The surface this binder covers is a patch of helices and neighboring loops on a zf-TFIIB domain-containing protein from Chitinibacteraceae. It combines greasy side chains with small residues and exposed backbone groups. The binder, a 71-residue minibinder, meets it with its third and fourth helices. All structures and binding effects here are computed, and none has been checked by experiment.

Target sequence: MNSPTNQQPLQPLEIATGLTALVSSDGGFWLDLEVYQRWVRAAADVLAASAEGPLLATAPQLVFVAETSPRALCCPQCGALMQKYRLASHHPARVDRCVPCNGVWMDAAEWAALQQDGCTYRLLQIIGDAGQREIREAEARQRQQASYIERFGADDYARLQQTRDWLAAHPHRTELLAFLQKPAD

Starting binder: SLSWIDLIIEDLERDPGASRELIEQVKAARDAGEEEAQIDAAMQAIKELMGAGMRELAFNVAYRLSRYLNQ

Here is the predicted structure of the unmutated complex.
């Protein structure tokens, strides 16, 4: 099995405690998702017994400087073009997935970012339908915020946010909203 | 070769976010030599790490304990 990025043979290497992937000489790797899922499951029972249960899934807020290739990559196992999945709401980072072969291609920077954010065990949640939806929704909120700031300026937007938060907590918020819509005398 | 709890201690010592107090508690359980106390100390470490937001380290400790319990 050869790397889709440099055509060199892949070598088995431990990328995390108890998790072996097929690693390229440039640091990218092929991860079998069945192997990955067994790895996550091995710790899950102990985590549930010692903590308040599984962590709730939220869109990752990854902050990393990564050079990711936007190029289409072929699956190192079957040769088909892989489908790209996002890792974060405002980052270009992508993971390539081969659904038929049930594996992913990641580069070292993408994996390191997941490690830094404490999210390596959430990879399947992130690339699943719910995780991808949360990423898109977070971006839509960020675009809306940026649009308001561009249109009104940061100071006016901050004032609007403060006013909205004040009204949302107010026991008479419906009446206050109606008052604000009335013409000034 | 290192025991399962020695490997946990190495993971904890490698992470600058893990508290000295936590590491010393796990070392004390290792040195006491009683399996049940060692398992309890590892479980407590996982709980404290999760509460501190150190999810990757908590996962690694949980993985090592799980492998030991399933031998």
């Amino acid at each position: 099995m050869n790397s889709p990025t440099n055509q060199q043979p892949l070598q088995p290497l431990e990328i995390a405690t108890g998790l072996t992937a097929l690693v390229s000489s440039d640091g990218g790797f092929w991860l079998d998702l069945e192997v990955y899922q067994r790895w996550v499951r091995a710790a899950a029972d102990v985590l549930a017994a010692s903590a308040e249960g599984p962590l709730l899934a939220t869109a990752p807020q990854l902050v990393f400087v990564a050079e990711t290739s936007p190029r289409a990559l072929c699956c190192p196992q079957c040769g088909a073009l892989m489908q790209k999945y996002r890792l974060a709401s405002h980052h270009p980072a992508r993971v390539d997935r081969c659904v038929p072969c049930n594996g992913v291609w990641m580069d070292a920077a993408e994996w390191a970012a997941l490690q830094q954010d404490g999210c390596t065990y959430r990879l399947l949640q992130i690339i699943g339908d719910a995780g991808q939806r949360e990423i898109r929704e977070a971006e839509a909120r960020q675009r809306q915020q940026a649009s308001y700031i561009e249109r009104f300026g940061a100071d006016d937007y901050a004032r609007l946010q403060q006013t909205r938060d004040w009204l949302a907590a107010h026991p008479h918020r419906t009446e206050l909203l109606a008052f604000l819509q009335k013409p000034a005398d | 070769s290192l025991s399962w709890i020695d490997l946990i201690i190495e993971d904890l010592e490698r992470d600058p976010g893990a508290s000295r107090e936590l590491i010393e508690q796990v070392k004390a359980a290792r040195d006491a030599g009683e399996e049940e106390a060692q398992i309890d100390a590892a479980m407590q470490a996982i709980k404290e790490l999760m509460g501190a937001g150190m999810r990757e380290l908590a996962f690694n400790v949980a993985y090592r304990l799980s492998r030991y319990l399933n031998q």

Each mutant makes one substitution in the running best, initially the starting binder, and is compared with it.

What does R55Y do? The binder's Arg55 rests against target Tyr121, close to the like charge of target Arg122.

Prediction: Binding is essentially unchanged, and the starting binder remains the running best. Tyrosine keeps the contact with Tyr121. Removing the positive charge brings no clear benefit, so repulsion from Arg122 probably costs little.

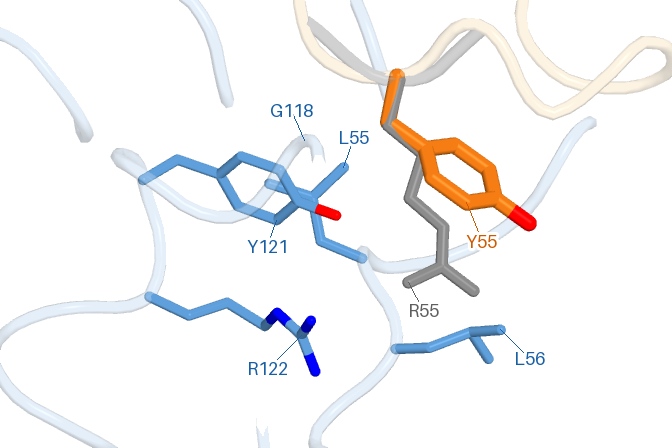
R55Y near target Tyr121 and Arg122, with the old side chain in gray, the new one in orange and target residues in blue. Each close-up shows one of several predicted models, with close polar atoms joined by dashes; the discussion ignores those that don't recur across predictions.

How does Y63K fare? The binder's Tyr63 lies against target Thr17, Gly18, Trp39 and Ala42.

Prediction: The substitution is predicted to diminish binding sharply. No reliable bound arrangement emerges. A slender, charged lysine is probably a poor replacement for a broad ring spanning loop and helix.

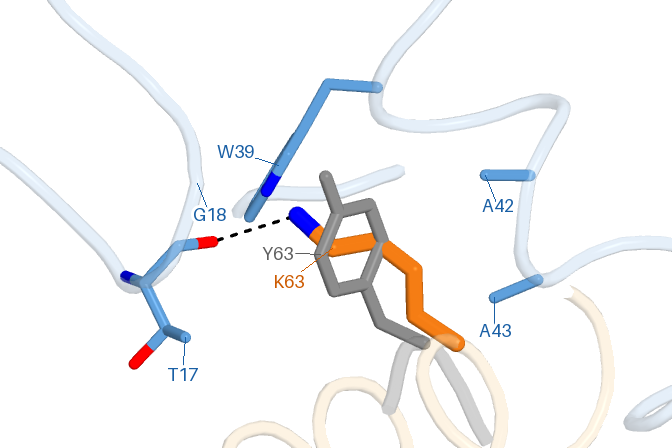
Y63K beside target Thr17, Gly18, Trp39 and Ala42.

What happens with S66Q? The binder's Ser66 forms a hydrogen bond to the backbone of target Ala42.

Prediction: Modelled binding is diminished, and the binder's placement becomes uncertain. Glutamine can also form hydrogen bonds, but it may be too long for a position so close to the target helix.

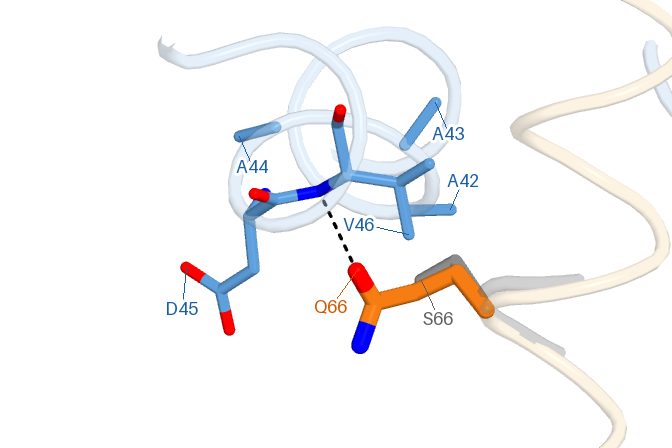
S66Q alongside the target stretch from Ala42 to Val46.

What is the effect of N60A? The binder's Asn60 only grazes target Thr17.

Prediction: This is predicted to boost binding, and the mutant becomes the running best. Ala60 settles against Thr17. Its methyl group may suit the threonine better than a polar amide does, and alanine's preference for helices could also steady the binder.

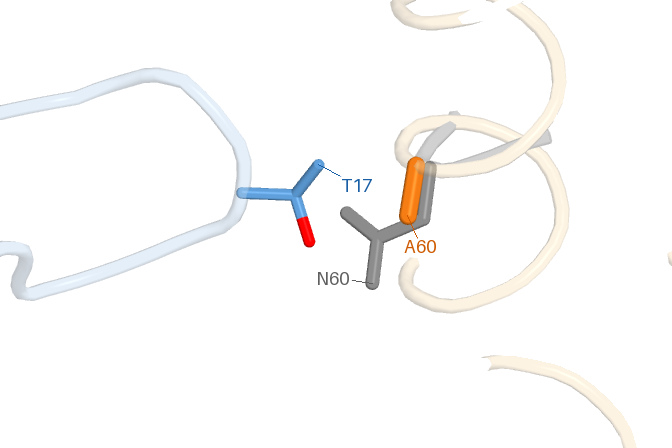
N60A next to target Thr17.

How does R64W compare? The binder's Arg64 also leans on target Thr17.

Prediction: The model points to diminished binding, so Arg64 stays. Tryptophan still touches Thr17, and the binder's Asp11 gains a hydrogen bond to that residue. The contacts alone do not account for the decline.

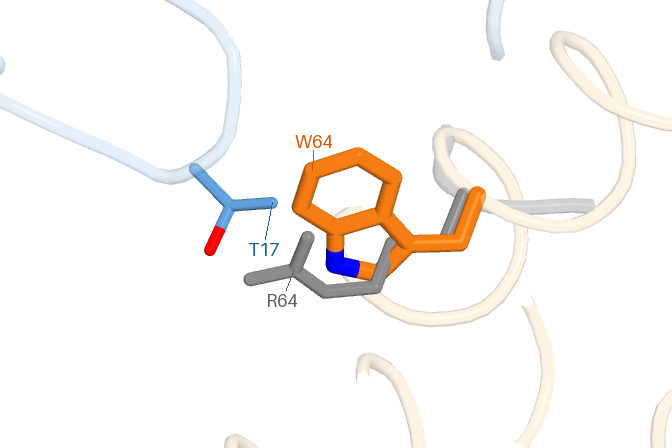
R64W with target Thr17.

What comes of K47R? The binder's Lys47, on the third helix, brushes target Ser50 and Glu52.

Prediction: Binding stays about level, and the substitution is not kept. Arginine makes fuller contact with Ser50, to no evident advantage. Both side chains are long, flexible and positive, which may make them interchangeable here.

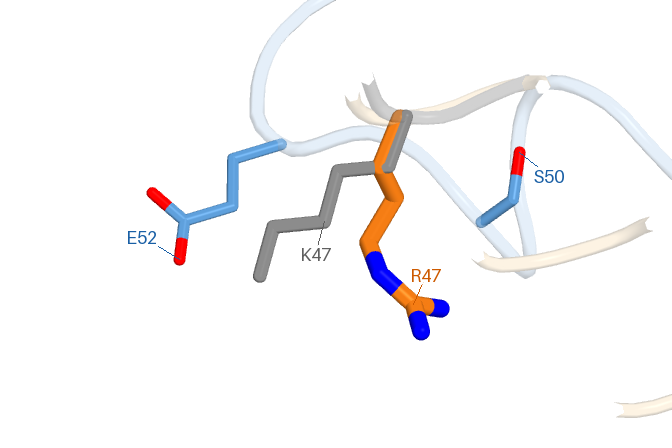
K47R near target Ser50 and Glu52.

What does Y63H do? Histidine replaces the binder's tyrosine that sits against target Thr17, Gly18, Trp39 and Ala42.

Prediction: Binding is expected to diminish. His63 touches Thr17, Trp39 and Ala43 and forms hydrogen bonds with Trp39, including its backbone, but leaves Gly18 and Ala42. The binder's Ile46 gains contact with target Leu47, while its Ala60 loses Thr17. The new hydrogen bonds apparently cannot make up for a smaller, more polar ring.

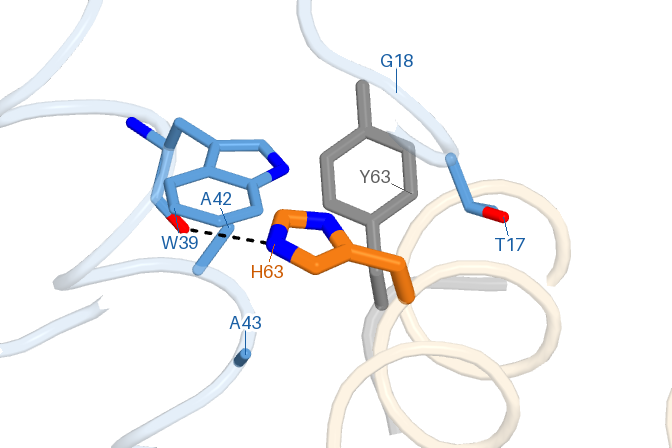
Y63H among target Thr17, Gly18, Trp39, Ala42 and Ala43.

How does A62L turn out? The binder's Ala62 nestles against target Val46 and Leu47.

Prediction: A steep drop in binding is predicted, with no dependable docked structure. Leucine matches these greasy neighbors chemically, but there is probably room for little more than a methyl group. Extra bulk would push the helices apart.

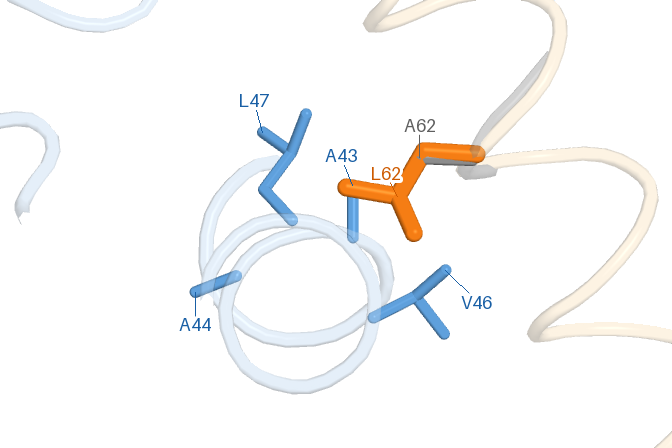
A62L overlaid on the earlier design's pose, beside target Val46 and Leu47.

What happens with Y63W? The running best still has tyrosine at binder position 63, contacting target Thr17, Gly18, Trp39 and Ala42.

Prediction: Tryptophan is predicted to boost binding, and it joins Ala60 in the running best. Trp63 retains Thr17, Gly18 and Trp39, though not Ala42. Its broad double ring may cover this spot more fully, especially as Gly18 has no side chain to get in the way. That would fit the poorer showing of lysine and histidine.

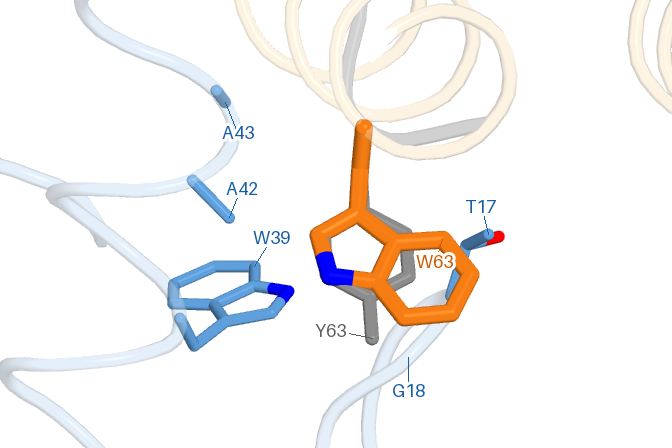
Y63W with target Thr17, Gly18, Trp39 and Ala42.

What is the effect of W63F? The binder's Trp63 lies across target Thr17, Gly18 and Trp39.

Prediction: Computed binding diminishes, so Trp63 stays. Phenylalanine touches the same residues and Ala42 as well. Elsewhere, the binder's Ile46 loses target Ser50, and its Arg55 loses a hydrogen bond to the backbone of target Asp117. The smaller ring may seat the binder differently, with effects well beyond its own neighbors.

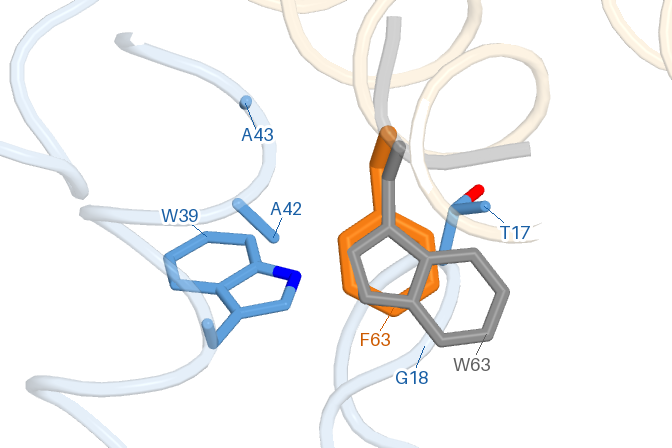
W63F against target Thr17, Gly18, Trp39 and Ala42.

How does F59D fare? In the running best, the binder's Phe59 sits among target Ala43, Leu47 and Tyr121.

Prediction: The mutant is predicted to have greatly diminished binding, and the model cannot place it with confidence. Aspartate removes a large nonpolar surface and puts a charge in greasy surroundings, where shedding its water is likely to be costly.

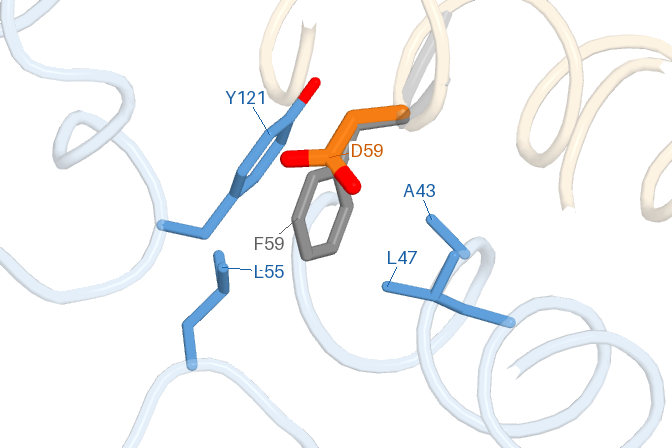
F59D superimposed on the earlier design's pose, with target Ala43, Leu47 and Tyr121.

What comes of R55W? The binder's Arg55 now touches target Gly118 and donates a hydrogen bond to the backbone of target Asp117.

Prediction: This is expected to diminish binding. Tryptophan gives up both contacts and rests on the target's Leu55, while the binder's Met50 picks up target Ser50. The lost hydrogen bond may matter, or the ring may be too bulky. Tyrosine was tolerated, but in an earlier design where arginine had different partners.

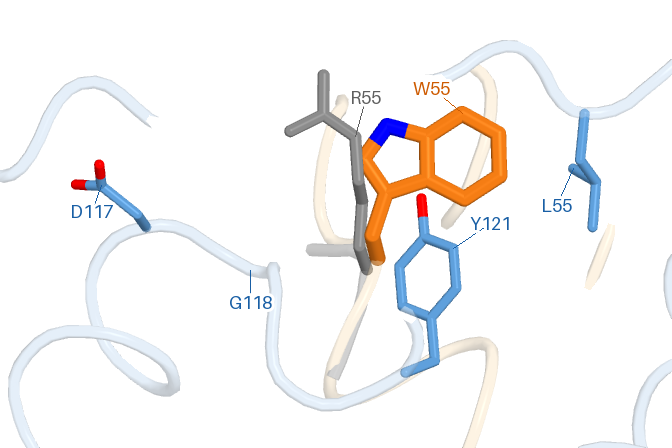
R55W near the target's Leu55, Asp117 and Gly118.

What does S66G do? The hydroxyl of the binder's Ser66 is still hydrogen bonded to the backbone of target Ala42.

Prediction: The model indicates a boost in binding, and Gly66 enters the running best alongside Ala60 and Trp63. Glycine makes only glancing contact with target Ala42 and Val46, and the side-chain hydrogen bond is gone. Taken with the glutamine result, this suggests that clearance matters more here than a polar bond.

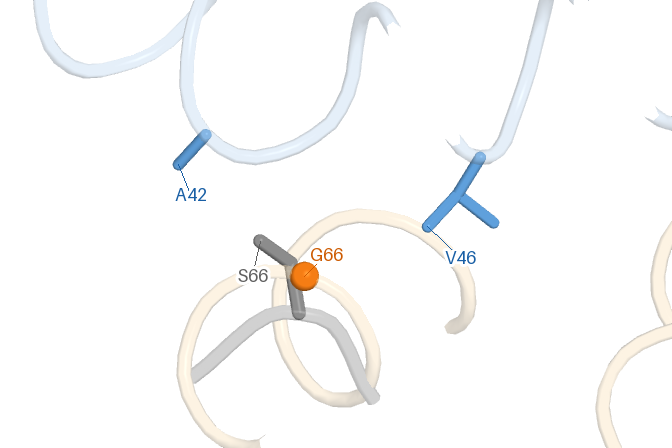
S66G beside target Ala42 and Val46.

How does K47F compare? The binder's Lys47 makes only light contact with target Ser50.

Prediction: Binding is predicted to diminish markedly. Phenylalanine finds no lasting partner on the target, and so small a change in contacts does not explain so large an effect. Since arginine was tolerated, positive charge or a flexible, water-friendly side chain may be what counts.

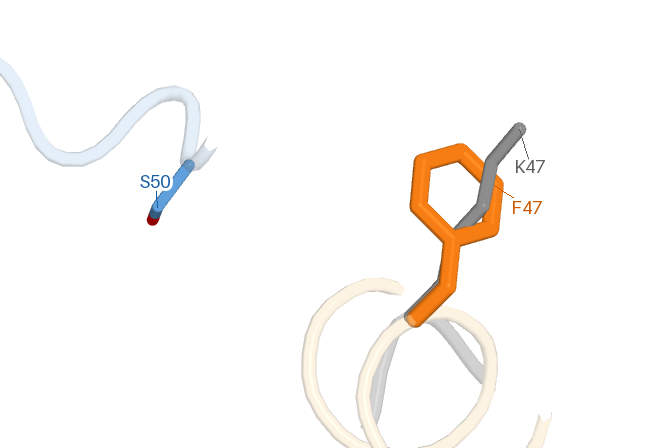
K47F next to target Ser50.

What happens with R64S? The binder's Arg64 continues to rest on target Thr17.

Prediction: Serine diminishes modelled binding and is not kept. It scarcely reaches Thr17, although the binder's Asp11 now contacts that residue and forms a hydrogen bond with it. As with tryptophan, the added bond does not compensate for replacing arginine.

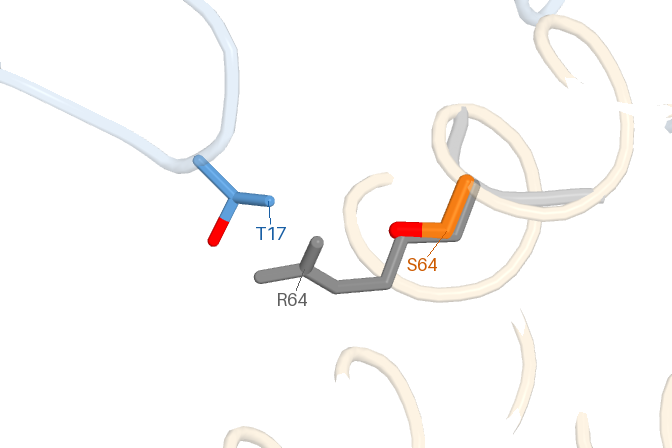
R64S near target Thr17.

What is the effect of E56Y? The binder's Glu56 lies against target Gln115, Gly118 and Thr120, with hydrogen bonds to the backbone of Cys119 and Thr120 and to the Thr120 side chain.

Prediction: A large loss of binding is predicted. Tyrosine keeps only the contact with Gln115. Glutamate's compact carboxylate can accept hydrogen bonds from several directions within this loop, which a bulky ring with one hydroxyl probably cannot imitate.

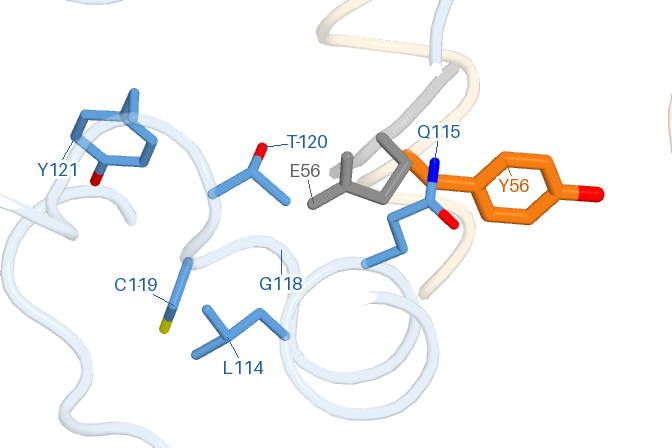
E56Y with target Gln115, Gly118, Cys119 and Thr120.

How does R64E turn out? This substitution reverses the charge of the binder's Arg64, the neighbor of target Thr17.

Prediction: Computed binding diminishes severely, even though glutamate still touches Thr17. That contact offers no explanation. With both neutral replacements doing worse than arginine and the negative one far worse, charge is a plausible cause, perhaps acting within the binder itself.

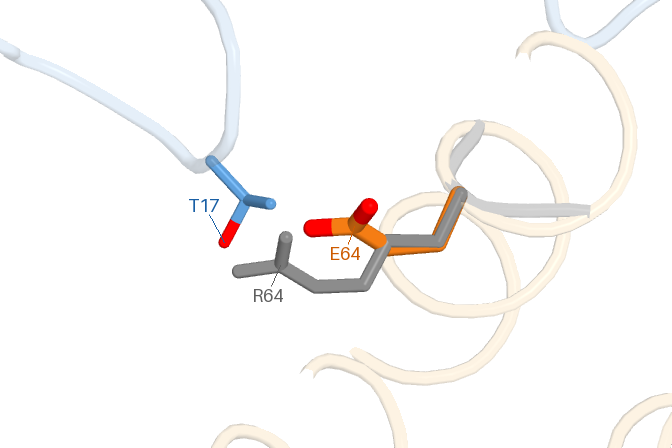
R64E beside target Thr17.

The overall best design carries N60A, Y63W and S66G. It is predicted to bind far better than the starting binder, and its interface is modelled with confidence.

Final binder: SLSWIDLIIEDLERDPGASRELIEQVKAARDAGEEEAQIDAAMQAIKELMGAGMRELAFAVAWRLGRYLNQ

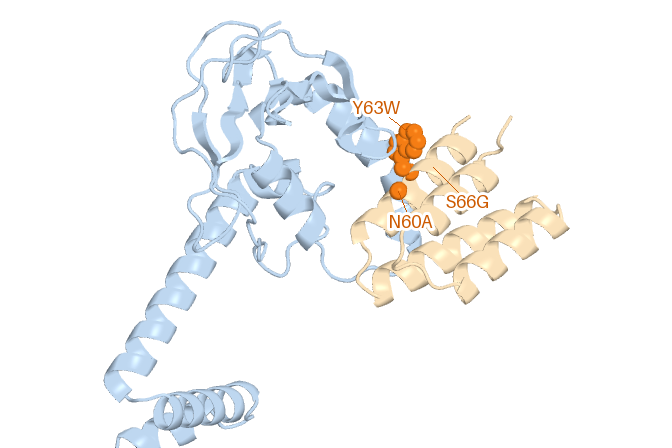
The whole final complex, with the target in pale blue, the binder in pale orange and the side chains that differ from the start as orange spheres.

So what does this target want? The predictions favor an interface carried by the binder's fourth helix, with large rings at positions 59 and 63. Phe59 sits among target Trp39, Val40, Ala43, Leu47 and Tyr121, while tryptophan, the best residue tried at 63, covers Thr17, Gly18 and Trp39. Glu56 supplies the polar anchor in the loop around target Cys119 and Thr120.

Around these, the models favor small residues: alanine at binder position 60 against target Thr17, alanine at 62 against Val46 and Leu47, and glycine at 66 beside Ala42. They also favor keeping Arg64 and a lysine or arginine at 47, for reasons the contacts leave unclear. Arg55 is worth retaining, though tyrosine did about as well in the starting binder.

The changes they disfavor are a charge in place of either large ring, a smaller ring at 63, added bulk at 62 or 66, and a negative charge at 64. Phenylalanine at 47, tryptophan at 55 or 64 and tyrosine at 56 are also predicted to diminish binding, so large aromatic side chains appear to pay only where the target offers a surface that fits them.